Changing a minibinder against a gamma carbonic anhydrase family protein

The target, a gamma carbonic anhydrase family protein from Erysipelotrichaceae: MHAYYTGMNVVMTGSVAIQENSSIWHNAVLRGDMAPIAIGANTNIQDLVMVHGSKGHPVTIGNNVTVGHSAIIHGCTIDDNVLVGMGAIIMNGAHIHANTIVAAGALVSQDKEYPEGVLIIGVPARVMRPLTAEEINGIQQNADSYCQLAKDSLTLKSL

The starting binder, 88 residues long: MLKFKPKGKFTMKDMANIMGYMSGYARTYKEEDEMSESEKKKFKKYRKEAFKEGEKVLLELIKKDPEKSDYYKKLLKEGREFYKEANQ

Modelled complex:
Amino acid sequence: MHAYYTGMNVVMTGSVAIQENSSIWHNAVLRGDMAPIAIGANTNIQDLVMVHGSKGHPVTIGNNVTVGHSAIIHGCTIDDNVLVGMGAIIMNGAHIHANTIVAAGALVSQDKEYPEGVLIIGVPARVMRPLTAEEINGIQQNADSYCQLAKDSLTLKSL
Amino acid sequence: MLKFKPKGKFTMKDMANIMGYMSGYARTYKEEDEMSESEKKKFKKYRKEAFKEGEKVLLELIKKDPEKSDYYKKLLKEGREFYKEANQ
Repeated sequence: MHAYYTGMNVVMTGSVAIQENSSIWHNAVLRGDMAPIAIGANTNIQDLVMVHGSKGHPVTIGNNVTVGHSAIIHGCTIDDNVLVGMGAIIMNGAHIHANTIVAAGALVSQDKEYPEGVLIIGVPARVMRPLTAEEINGIQQNADSYCQLAKDSLTLKSL
Repeated sequence: MLKFKPKGKFTMKDMANIMGYMSGYARTYKEEDEMSESEKKKFKKYRKEAFKEGEKVLLELIKKDPEKSDYYKKLLKEGREFYKEANQ
């Protein structure tokens, strides 16, 4: 059973696969028309996020991922337990490994790859430092919080 | 530019936002060696404004959330060091 939640004015076209307990928030656009989009479980794609890929550059987003407001996720791979800060841009062929935070507004250039478990920051983005175990756990906590928020918000709309 | 103000319990979403500002967030697709002197000056000003906003938020958190003040002071030090290095 692949139940997920959607907000208002969500646009999804083409090949978009979303696993259980994920949420797609208001005015997000997921265009799986040029290349497929796969989104794992317990992941939140927040308001005004754009997800799209080019031919040969599919989008894969793992489990327990938070994609902050107005981020652009374009033709890239995002592993499990990642927090993408609001307004970040992640370009074709980039790979964000597990347990990583991409700071708000960061620009992750094409084909860039970083170690797992790091804080990525700036324009252009670079590794600032490793994350602590508490910070990595905080990524999971944020994803869990959004799973609950989606359940609460959709229940209100069904009334 | 949206003004960031954490509310309630501090989260890693808040950390990502604050550290984004501390980095001197300003969008550009030009390298600095491709900019005119006027463009360089404007870009540097925008980065400094973002950095100062991040500082302001962390300084307020240090006052208002004493339970985590050592963590906020750590973030403040790290952000200042990053910003200084990024603007050499």

The site spanned a largely nonpolar patch of target strands (I101, L119, I121, M128), the loops beside it (M86, G87, A104, G105) and a helix carrying E135, N142 and Y146. The binder laid its first helix and the following loop across this surface, while its third helix faced target R126, R129 and E135.

All structures and outcomes here were computed with a predictive model, not measured. Each variant was compared with the parent, the best design up to that point, and its changes were kept only if it ranked higher. Changes came in groups, so explanations are inferences.

1. With N17F, A26M and L75Y, predicted binding was far worse. Binder N17 had rested against target M86, while A26 and L75 only grazed target V123 and R129. All three replacements were bulkier and may have crowded the interface, but the model could not place the variant reliably.

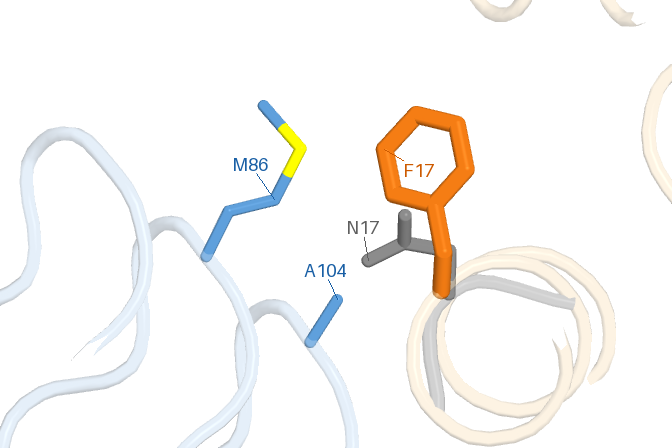
N17F near target M86 and A104, with the old side chain in gray, the new one in orange and target residues in blue. Dashes in these pictures mark polar contacts in a single prediction; the text goes by what most predictions agree on, which may be fewer bonds.

2. Our calculations indicated that T11Y, A26M and K74Y strongly disfavored complex formation. Removing binder K74 from beside target R129 might have eased a repulsion, but no dependable pose emerged. A26M was shared with the previous variant, making it a suspect without isolating it.

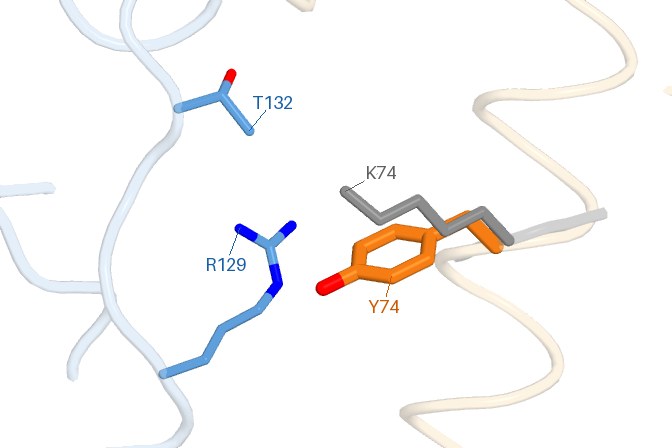
K74Y near target R129 and T132, with the variant laid over the parent's pose.

3. K13E, M15L and Y29P tied with the parent in predicted binding, and were not kept. Binder K13 had hydrogen-bonded to target Q46, H69 and Y146; E13 held on to Q46 and lay against N142 and Y146. Binder residue 15 moved from target L119 to E135, and binder E85 lost its salt bridge to target R126. Gains and losses may have cancelled.

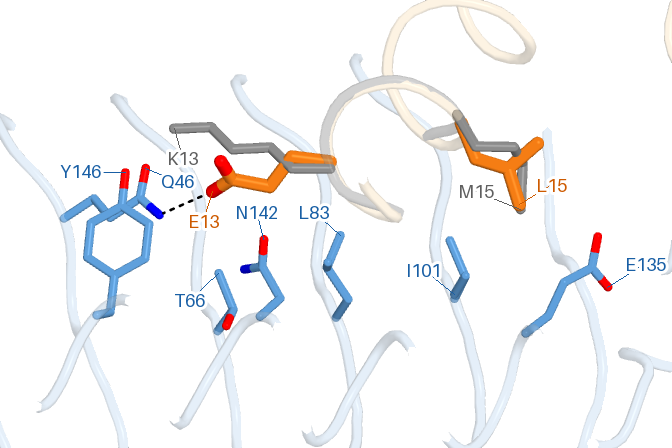
K13E and M15L among target Q46, I101, E135, N142 and Y146.

4. Under S23D, R27K and E78D, modelled binding fell sharply, with no trustworthy pose. Binder S23 had sat against target I121, an unlikely partner for a carboxylate. The other changes kept their charges but shortened the side chains, possibly straining binder R27's hydrogen bond to the target G87 backbone and binder E78's salt bridge to target R129.

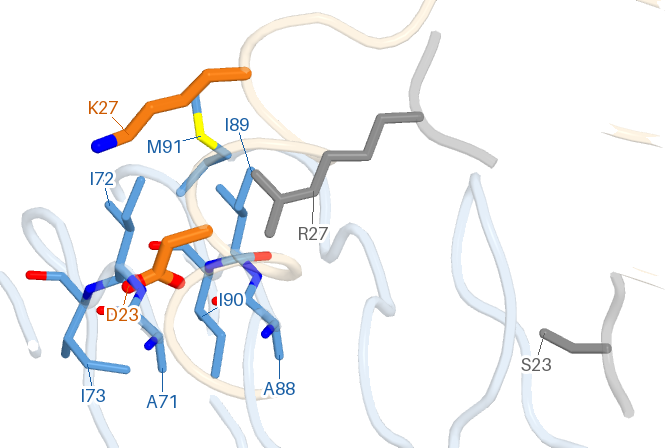
S23D and R27K with target I72, I89 and M91, the variant laid over the parent's pose.

5. The calculations weighed heavily against M12E, S23A and R27K. Binder M12 had nestled among target I101, E135 and G138, so a glutamate there would bring negative charge to both a nonpolar residue and another acid. The variant had no reliable pose in which to check this.

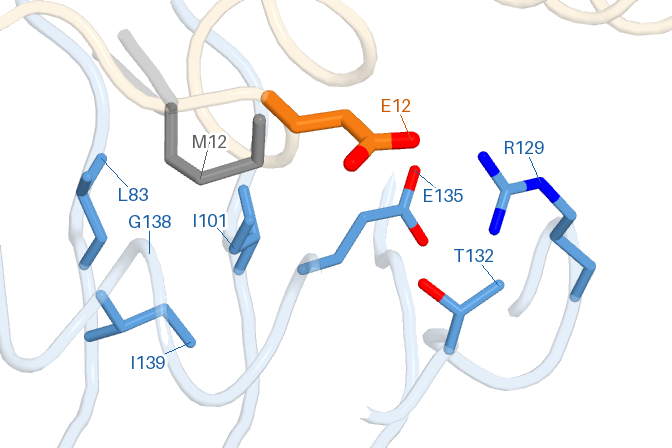
M12E near target I101, E135 and G138, with the variant laid over the parent's pose.

6. K13E, Y29F and E31P beat the parent in predicted binding, and this variant became the new parent. Binder E13 hydrogen-bonded to target Q46 and N142, whose amides are natural donors for a carboxylate, in place of lysine's bonds to Q46, H69 and Y146. Binder positions 29 and 31 made no lasting contact before or after. Since K13E had also been part of the tie in variant 3, its companions probably mattered too.

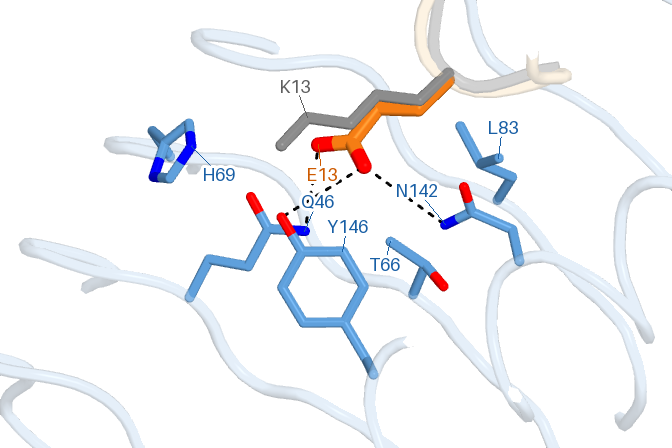
K13E among target Q46, H69, N142 and Y146.

7. With N17D, S23K and Y25H, predicted binding was worse. Binder D17 still touched target M86, K23 reached past target I121 to hydrogen-bond with the G105 backbone, and residue 25 shifted from target G105 to A104. The binder's loop even gained contacts, so contacts alone did not explain the loss. Placing charges against M86 and I121 may have been costly.

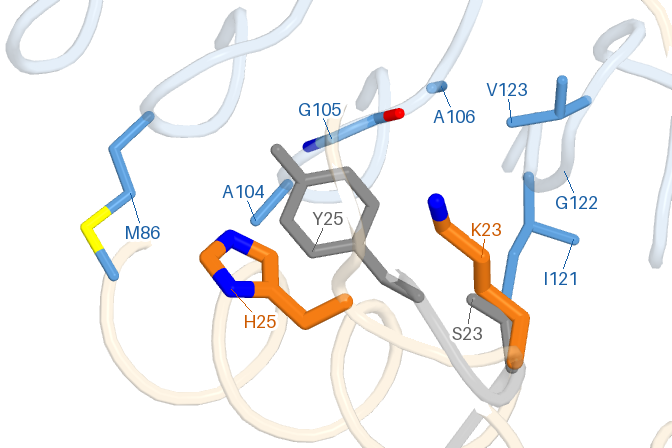
S23K and Y25H beside target A104, G105, I121 and G122.

8. Our calculations indicated that E13N, A16H and M19L made the complex much less favorable. Binder H16 kept the backbone bond to target A104 and added contact with L83 and G85. However, the shorter N13 lost the hydrogen bonds to target Q46 and N142, L19 only brushed target M128, and binder M15 left target I101. The larger histidine may have pushed its neighbors away.

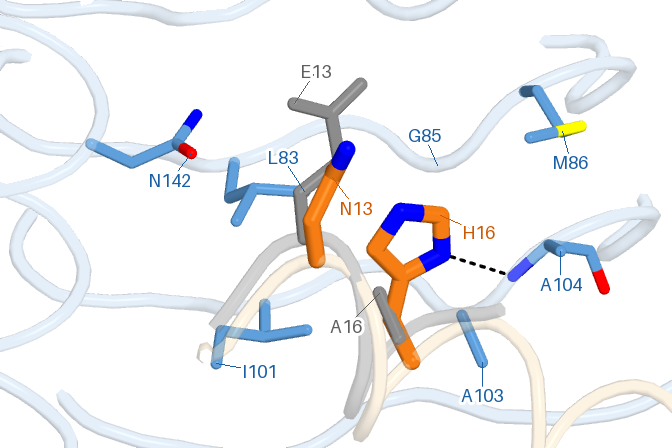
A16H and E13N near target L83, G85, A104 and N142.

9. Against Y21V, E78W and A86Y, the parent held the advantage in predicted binding. Binder Y86 reached target G122 and R126 and hydrogen-bonded to the V123 backbone. But binder W78 could only lean on target R129 where glutamate had formed a salt bridge, and V21 lost tyrosine's light touch on target M86. The added contact apparently did not cover these losses.

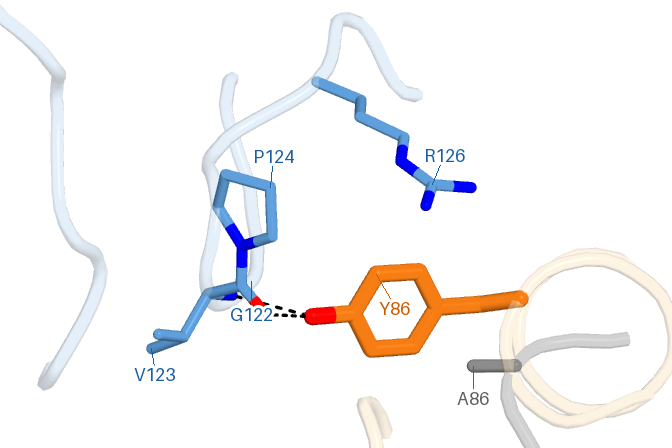
Binder A86Y beside target G122, V123, P124 and R126.

10. Under T11D, M12A and Y71F, modelled binding was far worse. Binder A12 merely skimmed the hollow that methionine had filled, and F71 lacked the hydroxyl that had bonded to target E135. Binder M15 also slipped off target L119, while position 11 still only grazed target N142. Lost packing and the lost hydrogen bond were both plausible causes.

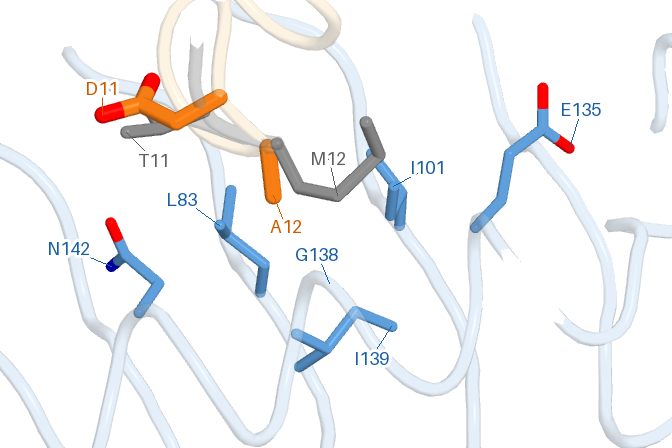
M12A and T11D near target I101, E135, G138 and N142.

11. The calculations indicated that T11N, E13R and E78D disfavored the complex. Binder R13 bonded to target N142 and lay against Y146, but gave up Q46. Binder D78 kept the salt bridge to target R129, though its packing shifted to M128. Binder N11 made no steady contact, and N17 came away from target M86.

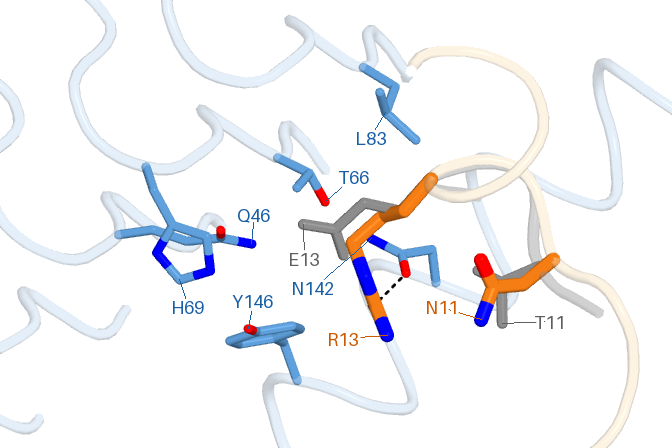
E13R and T11N near target Q46, N142 and Y146.

12. M12E, R27K and F29Y lost to the parent in predicted binding. Binder E12 sat close to the like charge of target E135 and no longer packed against I101, while binder M15 lost target I101 and L119. Binder K27 made none of arginine's bonds to the target G87 and G105 backbone, suggesting that positive charge alone was not enough. Binder Y29 only brushed target L107 and V123.

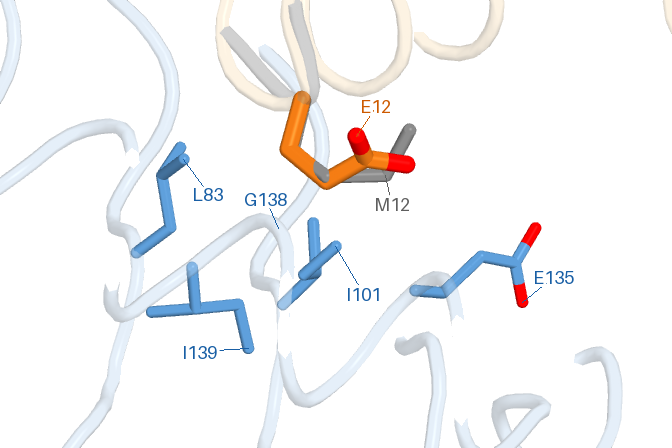
M12E among target L83, I101, E135 and G138.

13. With M12R, M15L and R27L, predicted binding dropped steeply. Binder R12 kept methionine's contacts and added bonds to the target E134 and E135 backbone, though partly burying its charge may have carried a cost. Binder L15 traded target I101 and L119 for E135, and L27, with no side-chain donors, lost hold of the target's loops.

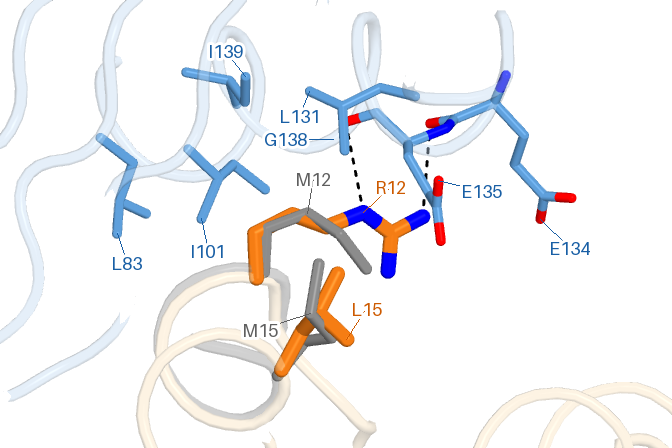
M12R and M15L near target I101, E134, E135 and I139.

14. Our calculations indicated that M12F, S23K and R27W strongly disfavored complex formation, and gave no credible pose. Phenylalanine kept binder position 12 nonpolar but may have been too rigid for the space by target I101. The simultaneous loss of binder R27 and the new charge near target I121 prevented a firm reading.

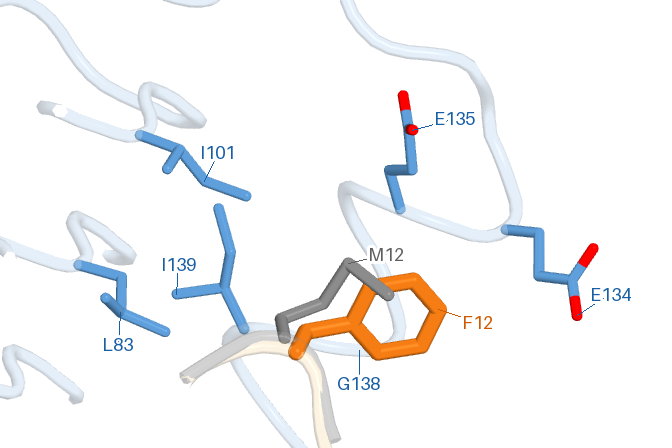
M12F among target L83, I101, E135 and G138.

15. Compared with G20N, Y25L and L75Y, the parent was far ahead in predicted binding. Binder G20 had lain just off target A103 and A104, perhaps with little room for a side chain, and Y25 had covered target G105. As in variant 1, which also carried L75Y, the model could not settle on a pose.

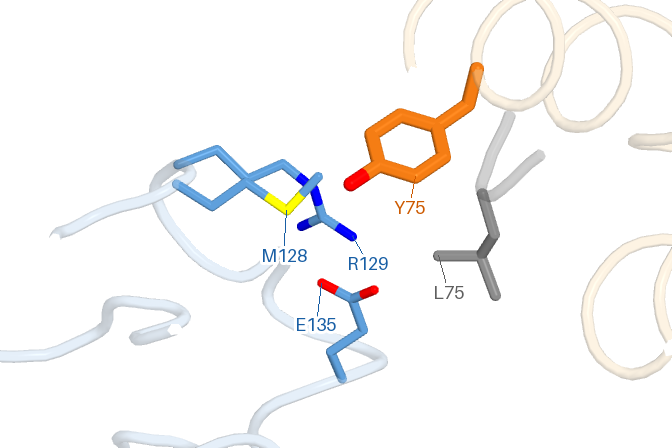
L75Y near target M128, R129 and E135, with the variant laid over the parent's pose.

16. Under A26S, A50S and D70K, predicted binding was better, and all three were carried forward. Binder S26 lightly touched target G87, G105 and V123, where alanine had made no steady contact. Nearby, binder Y21 and Y25 settled against target M86, and Y25 also against G87. Binder S50 and K70 stayed clear of the target, so the gain may have come indirectly, through a better-seated loop.

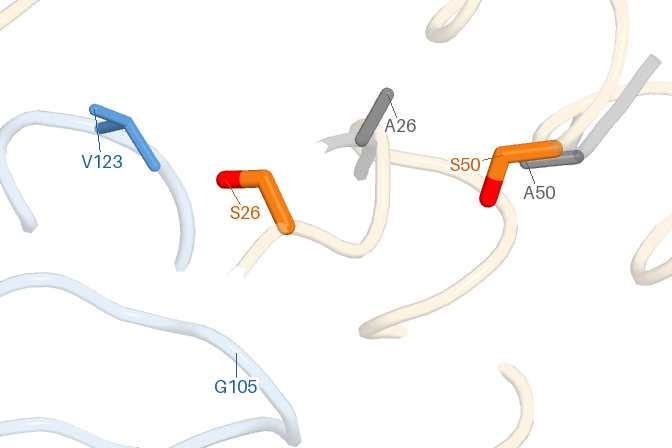
A26S and A50S, with target G105 and V123.

17. The calculations indicated that M12N, S23N and K74E strongly disfavored the complex. Binder N12 bonded to the target E135 backbone but presented a polar amide to I101, much as N23 did to target I121. Binder E74 removed the like charge near target R129 without forming a salt bridge. Binder E13 also lost target N142, and Y21 lost target M86.

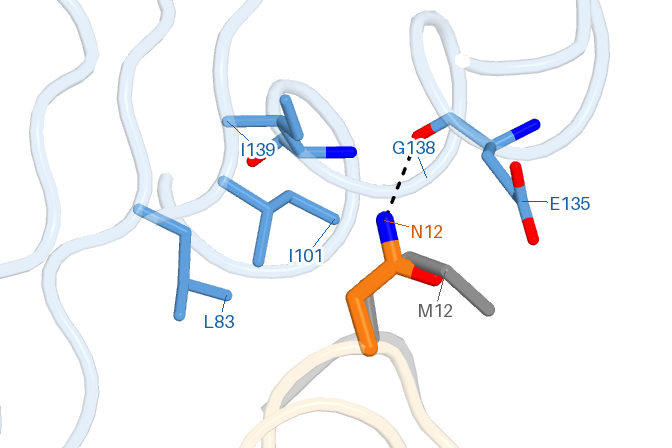
M12N among target I101, E135, G138 and I139.

The best design was variant 16, which combined K13E, A26S, Y29F, E31P, A50S and D70K and was predicted to bind far better than the start. Its modelled interface was confident. In that model binder F29 lay against target I72, I89 and M91, and P31 against target L107 and P124, contacts not seen when those changes first appeared.

Its sequence: MLKFKPKGKFTMEDMANIMGYMSGYSRTFKPEDEMSESEKKKFKKYRKESFKEGEKVLLELIKKDPEKSKYYKKLLKEGREFYKEANQ

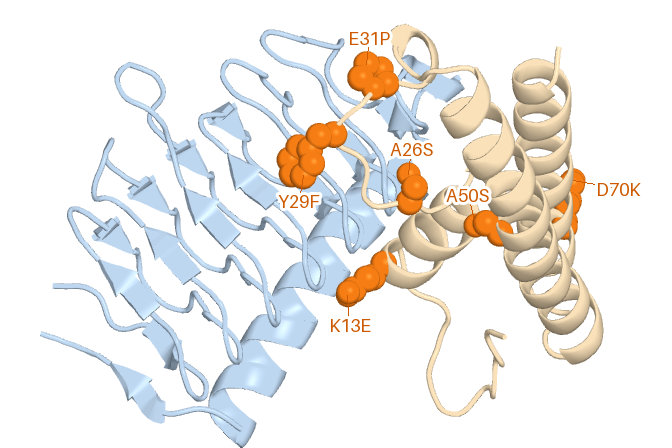
The final complex, with the target in pale blue, the binder in pale orange and side chains that differ from the start as orange spheres.

For this target, the predictions favor flexible nonpolar side chains over the strands: binder M12, M15 and M19 covered target I101, L119 and M128, with binder F82 on target I121. Every variant replacing M12 lost, though none changed it alone. The polar anchors were binder E13 to target Q46 and N142, R27 to the target's loop backbone, Y71 to target E135, and E78 and E85 to target R129 and R126. Against the target's loops, the predictions favor small residues at binder positions 16, 20, 23 and 26, alongside tyrosines at 21 and 25. They argue against adding bulk at those small positions or at 75, putting charge against the nonpolar patch, or replacing R27, even with lysine.